Editing an antibody Fv against ribosomal protein S19E

The target is ribosomal protein S19E (S16A) from Rhodanobacteraceae, possibly a single domain of it: MSNLKQYLQYVRNTNGGATKDHFIDDYDPIGETLWKQLKYHLYVSEDTNGRIYLTDAGNSELDMEDV

The starting Fv, with heavy (HC) and light (LC) chains each numbered sequentially: VH: EVQLQQSGADLVKPGASVKLSCTASGFTFTSYIIHWVKQRPEQGLEWIGRIWTEDGDTKYDPKFQGKATITTDTSSNTAYLQLSSLTSEDTAVYYCASLVVIDNTLKDYWGQGTSVTVSS VL: DIQMTQSPASLSASVGETVTITCRASGNIDRHLAWYQQKQGKSPQLLVYSANFLKDGVPSRFSGSGSGTQYSLKINSLQPEDFGSYYCQHYGIDGTTFGGGTKLEIK

Modelled complex:
């Protein structure tokens, strides 16, 4: 699993059970940088309670075959 | 309702500086990305740079390094674009923009644009 | 730095026609590509992100495609409100670059 796909898998697996801060803490010391990359590329979203989800683009990237 | 409201048009002389503002309202999140985009008359779009409002982290297109300075004032929900040493090539409309994904919905917010005219 | 080559620079078409606008990147951009529409005197508006995902509310006659270095925006059955300028944009972590634009005019 590529480094990008493992971060996308984290968000999918938590499916709104995690917040941005949970993600950042779990990938300390680079978690904030990783979160910014996912957000910049439009792979993730937050709801009004700060819970995190994959976008349609994020789900597509995770499901895409490696080559 | 979420809006990006930009400052009014400016007529300025060569060699001067100008500082444009972009005020966000209706955002409930403390962190977003504000982009600045230039459009010369009858020309295409050029990305100038962006700022992360939470920590002030900036990035510029190399063409605007030294020309543009992007800052934010979190107490007023305002981002700024300062342009220095103005020339006729700086005559353009300047937009601020933000793309956010909230509740699985992608939203793009654009300011109305600010016209800067550099007249010799 | 990634350079974006958009073509054509201008295009005339009639209502009901299908048109395609293309963008070529100087290197792989991993589908980090958006399409914007700009009507005269207005701010740009997002149509497509991540190469092929329509922004919510954009009509299904718009479609984006591509991967690697080659990307396209297709507009089926043109409507009067579709005339204006179109821009592709690579949004990379190291920088963002717009294509040169395509002016779509009524024939």
């Amino acid at each position: 699993m590529s480094n990008l796909k493992q971060y996308l898998q984290y968000v999918r697996n938590t499916n709104g059970g995690a917040t941005k801060d949970h993600f950042i803490d779990d990938y300390d010391p680079i978690g904030e940088t990783l979160w910014k990359q996912l957000k910049y590329h439009l792979y993730v979203s937050e709801d009004t309670n700060g819970r995190i989800y994959l976008t349609d683009a994020g789900n597509s990237e995770l499901d895409m075959e490696d080559v | 309702e979420v809006q990006l409201q930009q400052s009014g048009a400016d007529l300025v002389k060569p060699g001067a500086s100008v500082k444009l503002s972009c005020t966000a309202s209706g955002f409930t999140f403390t962190s977003y990305i504000i982009h600045w985009v230039k459009q010369r008359p009858e020309q295409g779009l050029e990305w100038i740079g962006r700022i992360w409002t939470e920590d002030g982290d900036t990035k510029y297109d190399p063409k605007f390094q030294g020309k543009a300075t992007i800052t934010t004032d979190t107490s007023s929900n305002t981002a700024y674009l300062q342009l220095s040493s103005l020339t006729s090539e700086d005559t353009a409309v300047y937009y601020c923009a933000s793309l956010v994904v909230i509740d699985n919905t992608l939203k793009d917010y654009w300011g109305q644009g600010t016209s800067v005219t550099v007249s010799s | 730095d990634i350079q974006m080559t958009q073509s054509p620079a201008s295009l005339s078409a009639s209502v009901g026609e299908t048109v395609t606008i293309t963008c070529r990147a100087s290197g792989n951009i991993d589908r980090h590509l958006a399409w914007y529409q700009q009507k005269q005197g207005k701010s740009p508006q997002l149509l497509v992100y991540s190469a092929n995902f329509l922004k919510d509310g954009v009509p299904s006659r718009f479609s984006g495609s591509g991967s690697g270095t080659q990307y396209s925006l297709k507009i089926n059955s043109l409507q009067p409100e579709d005339f204006g300028s179109y821009y592709c944009q690579h949004y990379g972590i190291d920088g963002t670059t717009f294509g040169g634009g395509t002016k779509l005019e009524i024939k």

Structures and outcomes alike are computed, so a prediction, not an assay, settles every answer.

1. HC Asp57 in CDR-H2 forms a salt bridge with target Lys36, and HC Asp103 in CDR-H3 makes a backbone hydrogen bond with target Glu46. Is complex formation favoured or disfavoured by HC p.Asp57Ser with HC p.Asp103Glu? Disfavoured, the prediction says. Ser57 only grazes Lys36, Glu103 finds no lasting partner, and hydrogen bonds to target Lys39 and Tyr40 shift or disappear. Losing the charge pair is a plausible cost, though the edits cannot be separated. The starting sequence remains the working design.

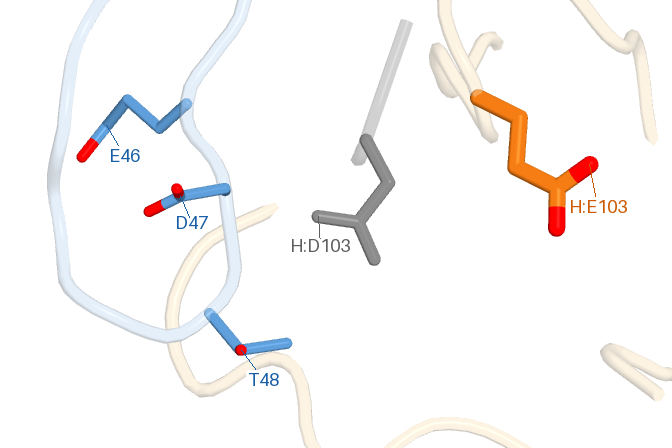
HC p.Asp103Glu near target Glu46, Asp47 and Thr48, with the old side chain gray, the new one orange and target residues blue. Each close-up shows one of several predicted models, with close polar atoms joined by dashes; the description keeps to bonds found in a majority of the models.

2. HC Ile33 in CDR-H1 rests against target Tyr40, while LC His32 in CDR-L1 touches target His41 and hydrogen-bonds to target Tyr43. What verdict describes the predicted effect on binding of HC p.Ile33Tyr with LC p.His32Ser? Decline. Tyr33 still meets Tyr40, and Ser32 hydrogen-bonds to His41 but no longer packs against it or reaches Tyr43. Extra bulk at one position or lost surface at the other could be responsible. Both edits are dropped.

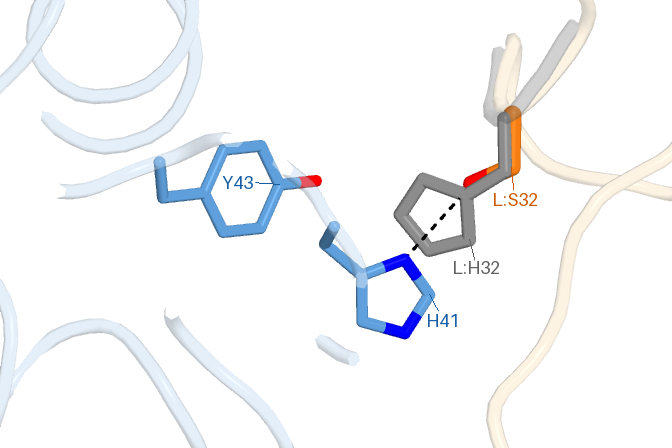
LC p.His32Ser beside target His41 and Tyr43.

3. HC Asp103 holds target Glu46 through its backbone. How would HC p.Asp103His change the interaction? It is predicted to leave it about the same. His103 gives up that hydrogen bond and leans on target Asp47 instead. The position seems tolerant, which hints that the Asp57 edit was the costlier half of step 1. Asp103 stays.

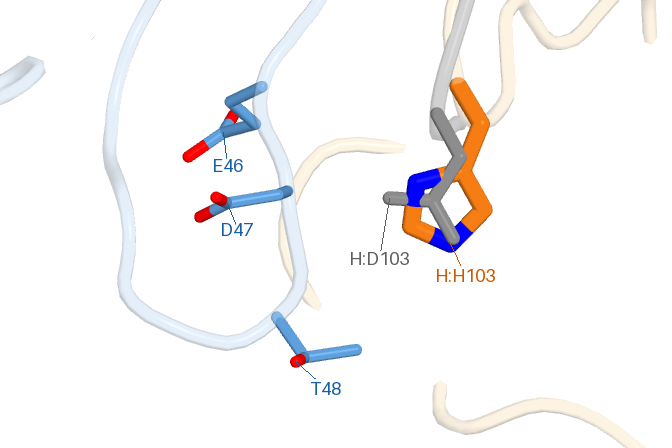
HC p.Asp103His near target Glu46, Asp47 and Thr48.

4. HC Glu54 in CDR-H2 pairs with target Lys20, and LC Tyr91 in CDR-L3 lies against target His41 and Leu42. For predicted binding, is HC p.Glu54Tyr with LC p.Tyr91Ile an improvement or a regression over the working design? A large regression. The complex cannot be placed reliably, so there are no new contacts to read. A charge and an aromatic ring are removed together, and either loss might matter. Neither edit is kept.

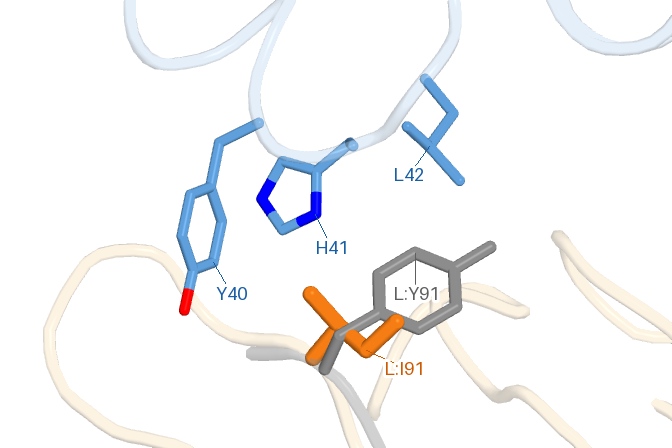
LC p.Tyr91Ile with target Tyr40, His41 and Leu42.

5. LC Phe53 in CDR-L2 covers Asp56, Ala57 and Ser60 on a target helix, and LC Thr96 in CDR-L3 hydrogen-bonds to target Tyr40. Does LC p.Phe53His with LC p.Thr96Glu give a stronger binder, a weaker binder or no change? A stronger binder, as modelled. His53 stays against Asp56 and Ala57 and adds a hydrogen bond to Ser60, while Glu96 has no consistent contact in this structure. A polar ring may suit this partly polar surface, but neither edit can be credited alone. Both enter the working design.

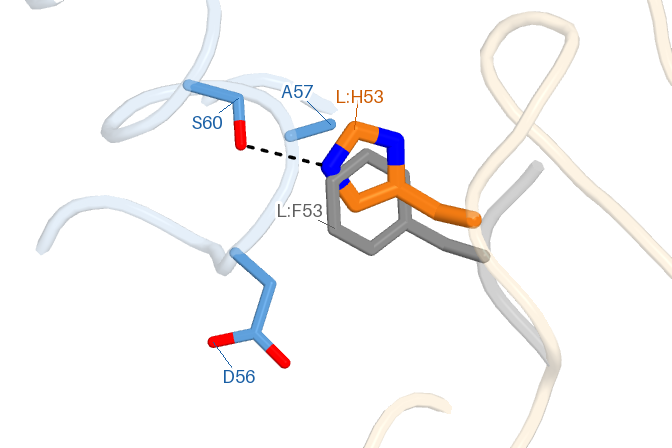
LC p.Phe53His beside target Asp56, Ala57 and Ser60.

6. LC Tyr91 lays its ring against target His41 and Leu42. Does LC p.Tyr91Gly favour or disfavour complex formation? It is predicted to disfavour it heavily, and again no trustworthy pose emerges. Glycine removes the whole side chain and may also loosen the loop. With the isoleucine variant of step 4, this suggests that the ring is an anchor, although only glycine is tested alone. Tyr91 is retained.

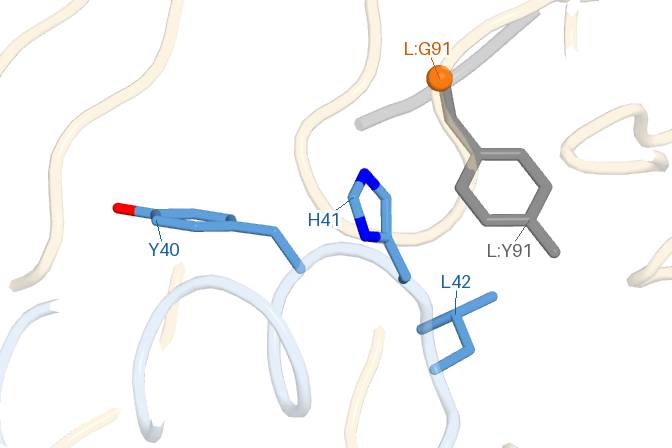
LC p.Tyr91Gly laid onto the earlier design's pose, with target Tyr40, His41 and Leu42.

7. In the working design, HC Val101 in CDR-H3 touches Ser45 on a target strand. What is the expected consequence for binding of HC p.Val101Phe? Improvement. Phe101 keeps Ser45 and also reaches target Leu42 and Thr55. The larger ring probably fills space that valine leaves open and buries more nonpolar surface. The edit is carried forward.

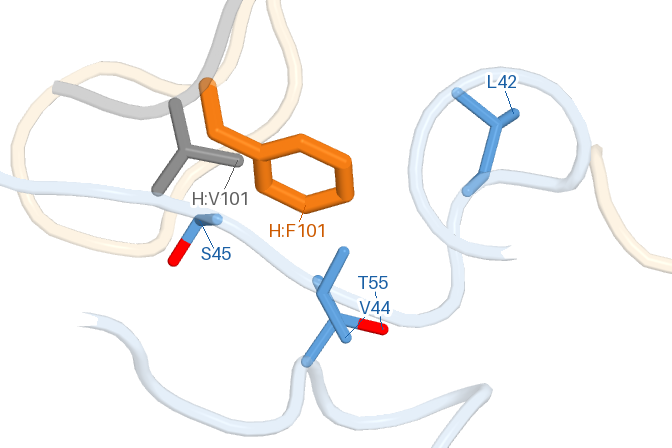
HC p.Val101Phe among target Leu42, Val44, Ser45 and Thr55.

8. LC Asp30 in CDR-L1 only brushes target Tyr43. How would LC p.Asp30Tyr alter the interaction? It likely would not, according to the prediction. Tyr30 is just as marginal a neighbour, and small gains elsewhere, at target Lys39 and His41, make no evident difference. The position seems too peripheral for a ring to find a surface to cover. The edit is set aside.

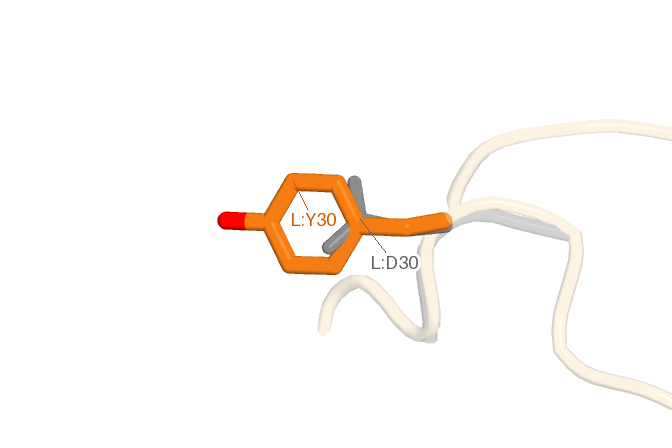
LC p.Asp30Tyr, with no target residue close enough to be drawn.

9. HC Asn104 in CDR-H3 hydrogen-bonds to target Ser45. Is HC p.Asn104His an improvement or a regression in modelled binding? Neither; it performs on par. His104 gives up the hydrogen bond and settles against target Tyr53. One modest contact apparently replaces another, and the working design keeps Asn104.

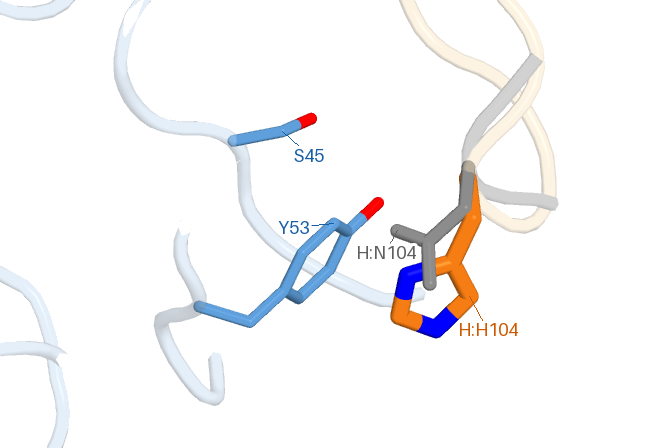
HC p.Asn104His near target Ser45 and Tyr53.

10. LC Ile93 in CDR-L3 sits against target Lys36, Gln37 and Tyr40, with a backbone hydrogen bond to target His41. Where does LC p.Ile93Val belong: stronger binder, weaker binder or no change? No change is predicted. Val93 keeps only Gln37 and Tyr40, and HC His35 and Leu106 lose their contacts with target Tyr40 and Leu42. A smaller branched side chain seems to suffice, though the contacts do not explain why these losses cost so little. Ile93 stays.

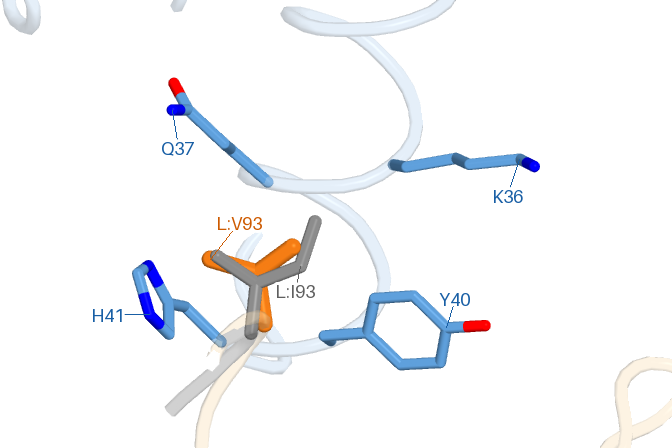
LC p.Ile93Val beside target Lys36, Gln37, Tyr40 and His41.

11. HC Thr105 in CDR-H3 has no regular partner on the target, while LC His53 touches target Asp56 and Ala57 and hydrogen-bonds to target Ser60. Is the complex favoured or disfavoured by HC p.Thr105Gly with LC p.His53Arg? Strongly disfavoured, in the prediction. Arg53 keeps those contacts and adds a hydrogen bond to the Asp56 backbone, and Gly105 remains out of contact, so the contacts do not account for the drop. Glycine might make CDR-H3 too flexible, or arginine might be costly to hold in place. Both edits are discarded.

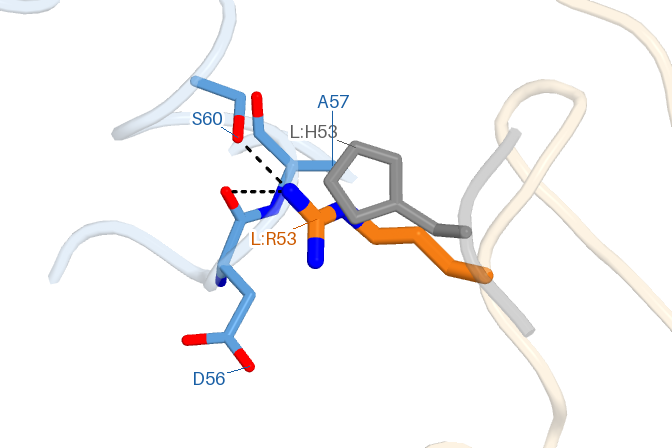
LC p.His53Arg beside target Asp56, Ala57 and Ser60.

12. HC Ile33 lies against target Tyr40. Which verdict sums up the computed effect on binding of HC p.Ile33Tyr alone? Decline. Tyr33 still touches Tyr40, but HC His35 and Trp52 lose their hold on it, and LC Ile93 loses target Lys36. Gains at target Lys39, His41 and Leu42 do not compensate. The larger ring probably crowds the residues around Tyr40, which could also account for step 2. Ile33 is kept.

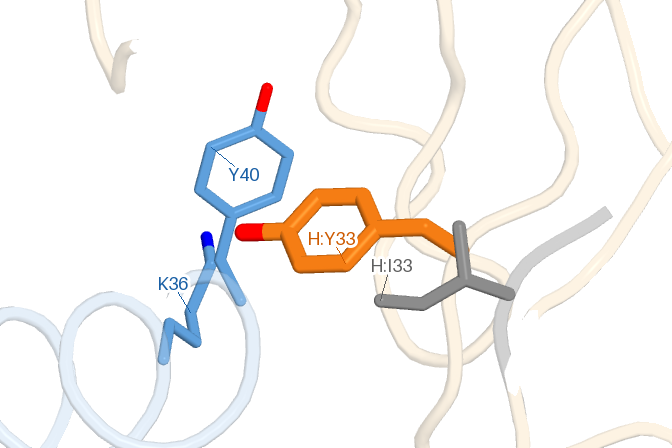
HC p.Ile33Tyr near target Lys36 and Tyr40.

13. LC Asp30 grazes target Tyr43, and in the current working design LC Glu96 both touches target Tyr40 and hydrogen-bonds to it. How would LC p.Asp30Phe with LC p.Glu96Tyr change the interaction? They are predicted to weaken it. Phe30 stays at the margin, and Tyr96 makes no stable contact. Since a ring at LC position 30 is neutral in step 8, the loss of Glu96 is the likelier cause. Neither edit is adopted.

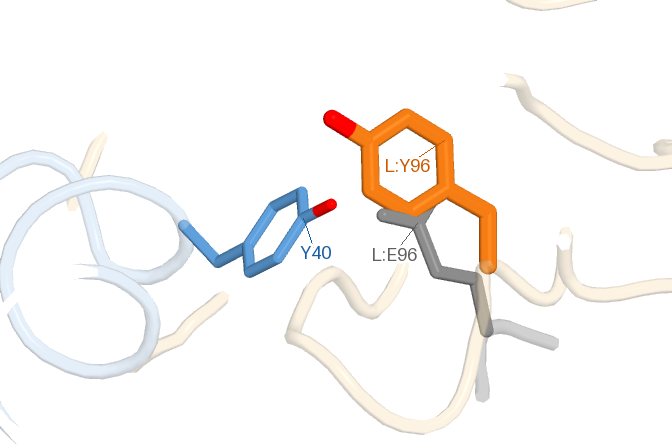
LC p.Glu96Tyr with target Tyr40.

14. LC His32 rests on target His41 and hydrogen-bonds to target Tyr43. In predicted binding, is LC p.His32Ile an improvement or a regression? An improvement. Ile32 keeps the contact with His41 without the hydrogen bond, and LC Ile93 now also packs against His41. Nonpolar cover for this ring appears to be worth more than the bond to Tyr43, and the serine of step 2 would offer little such cover. The edit joins the working design.

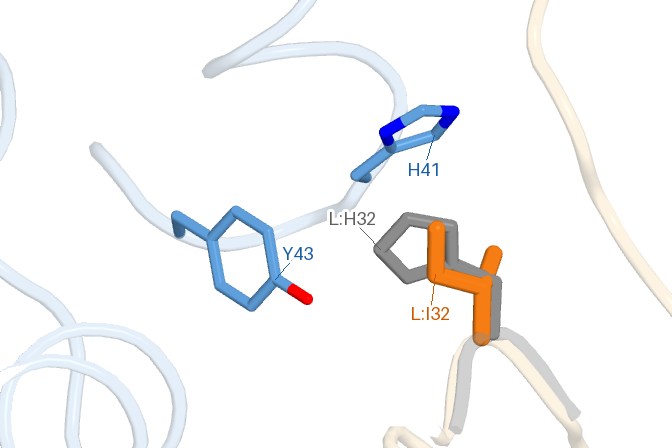
LC p.His32Ile beside target His41 and Tyr43.

15. LC Glu96 lies against target Tyr40 and hydrogen-bonds to it. Is LC p.Glu96Tyr alone a stronger binder, a weaker binder or no change? A much weaker binder, by prediction. Tyr96 scarcely reaches Tyr40, and LC Ile93 loses its packing against target Lys36 and His41. Threonine and glutamate can each hydrogen-bond to Tyr40 from here, whereas a bulky ring seems to fit poorly and disturb the loop. This supports the reading of step 13, and Glu96 stays.

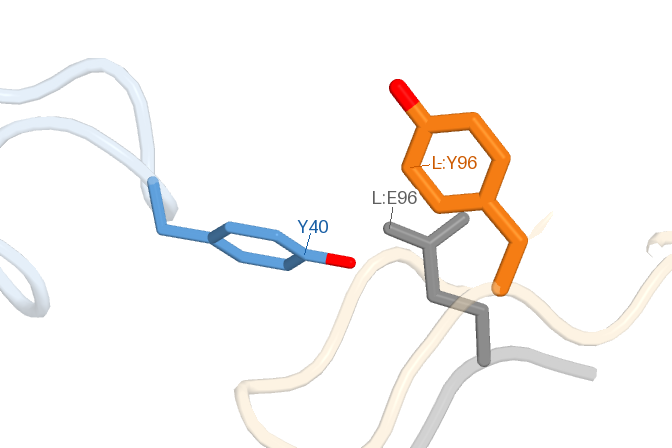
LC p.Glu96Tyr with target Tyr40.

16. HC Asp55 in CDR-H2 forms a salt bridge with target Lys36 but also lies near the like charge of target Glu32. Does HC p.Asp55Asn favour or disfavour complex formation? Neither; the predicted outcome is about the same. Asn55 makes only glancing contact with either residue, and HC Asn104 picks up target Tyr53. Removing the charge probably cancels an attraction and a repulsion together. Asp55 is retained.

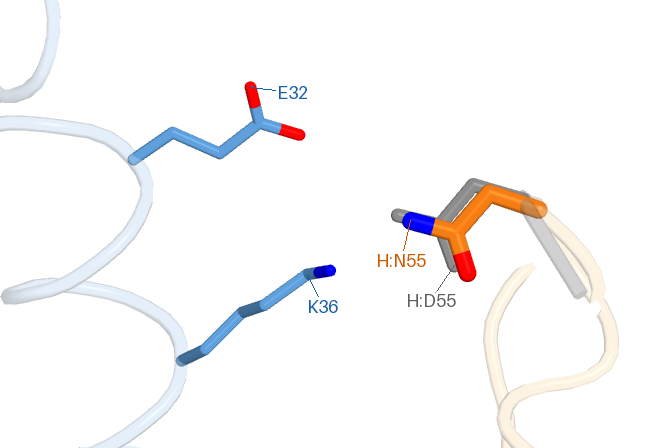
HC p.Asp55Asn near target Glu32 and Lys36.

The best design overall comes from step 14 and carries HC p.Val101Phe, LC p.His32Ile, LC p.Phe53His and LC p.Thr96Glu. Its interface is modelled with confidence, and it is predicted to bind far better than the starting Fv.

Its sequence is: VH: EVQLQQSGADLVKPGASVKLSCTASGFTFTSYIIHWVKQRPEQGLEWIGRIWTEDGDTKYDPKFQGKATITTDTSSNTAYLQLSSLTSEDTAVYYCASLVFIDNTLKDYWGQGTSVTVSS VL: DIQMTQSPASLSASVGETVTITCRASGNIDRILAWYQQKQGKSPQLLVYSANHLKDGVPSRFSGSGSGTQYSLKINSLQPEDFGSYYCQHYGIDGETFGGGTKLEIK

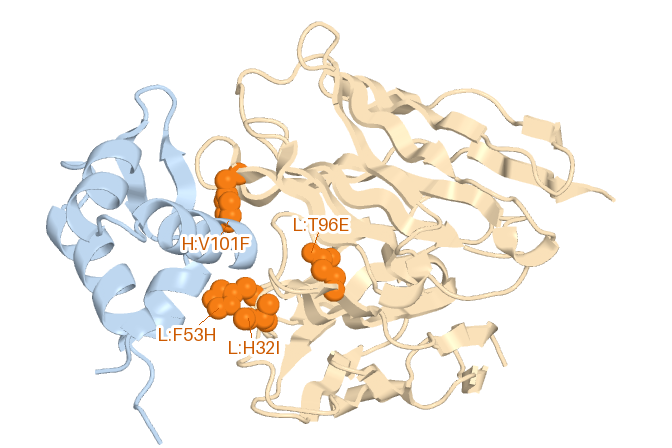
The whole final complex, with the target pale blue, the binder pale orange and the side chains that differ from the start as orange spheres.

The predictions favour a binder that closely surrounds target Tyr40, His41 and Leu42. Around Tyr40, they prefer the compact, nonpolar HC Ile33 alongside HC His35, Arg50 and Trp52, with a hydrogen-bonding side chain such as glutamate at LC 96. Over His41 and Leu42, they favour the aromatic LC Tyr91, the aliphatic LC Ile32 and a phenylalanine at HC 101 that extends to target Ser45 and Thr55. Either isoleucine or valine serves at LC 93.

Further out, the best design places the polar ring of LC His53 by target Ser60, acidic CDR-H2 residues opposite target Lys20 and Lys36, and LC Arg31 opposite target Glu61, though none of these is shown to be essential by itself. LC 30 and HC 55, 103 and 104 tolerate the single edits tried without gaining from them. The predictions argue against tyrosine at HC 33 or LC 96, against stripping the ring from LC 91, and against combining glycine at HC 105 with arginine at LC 53.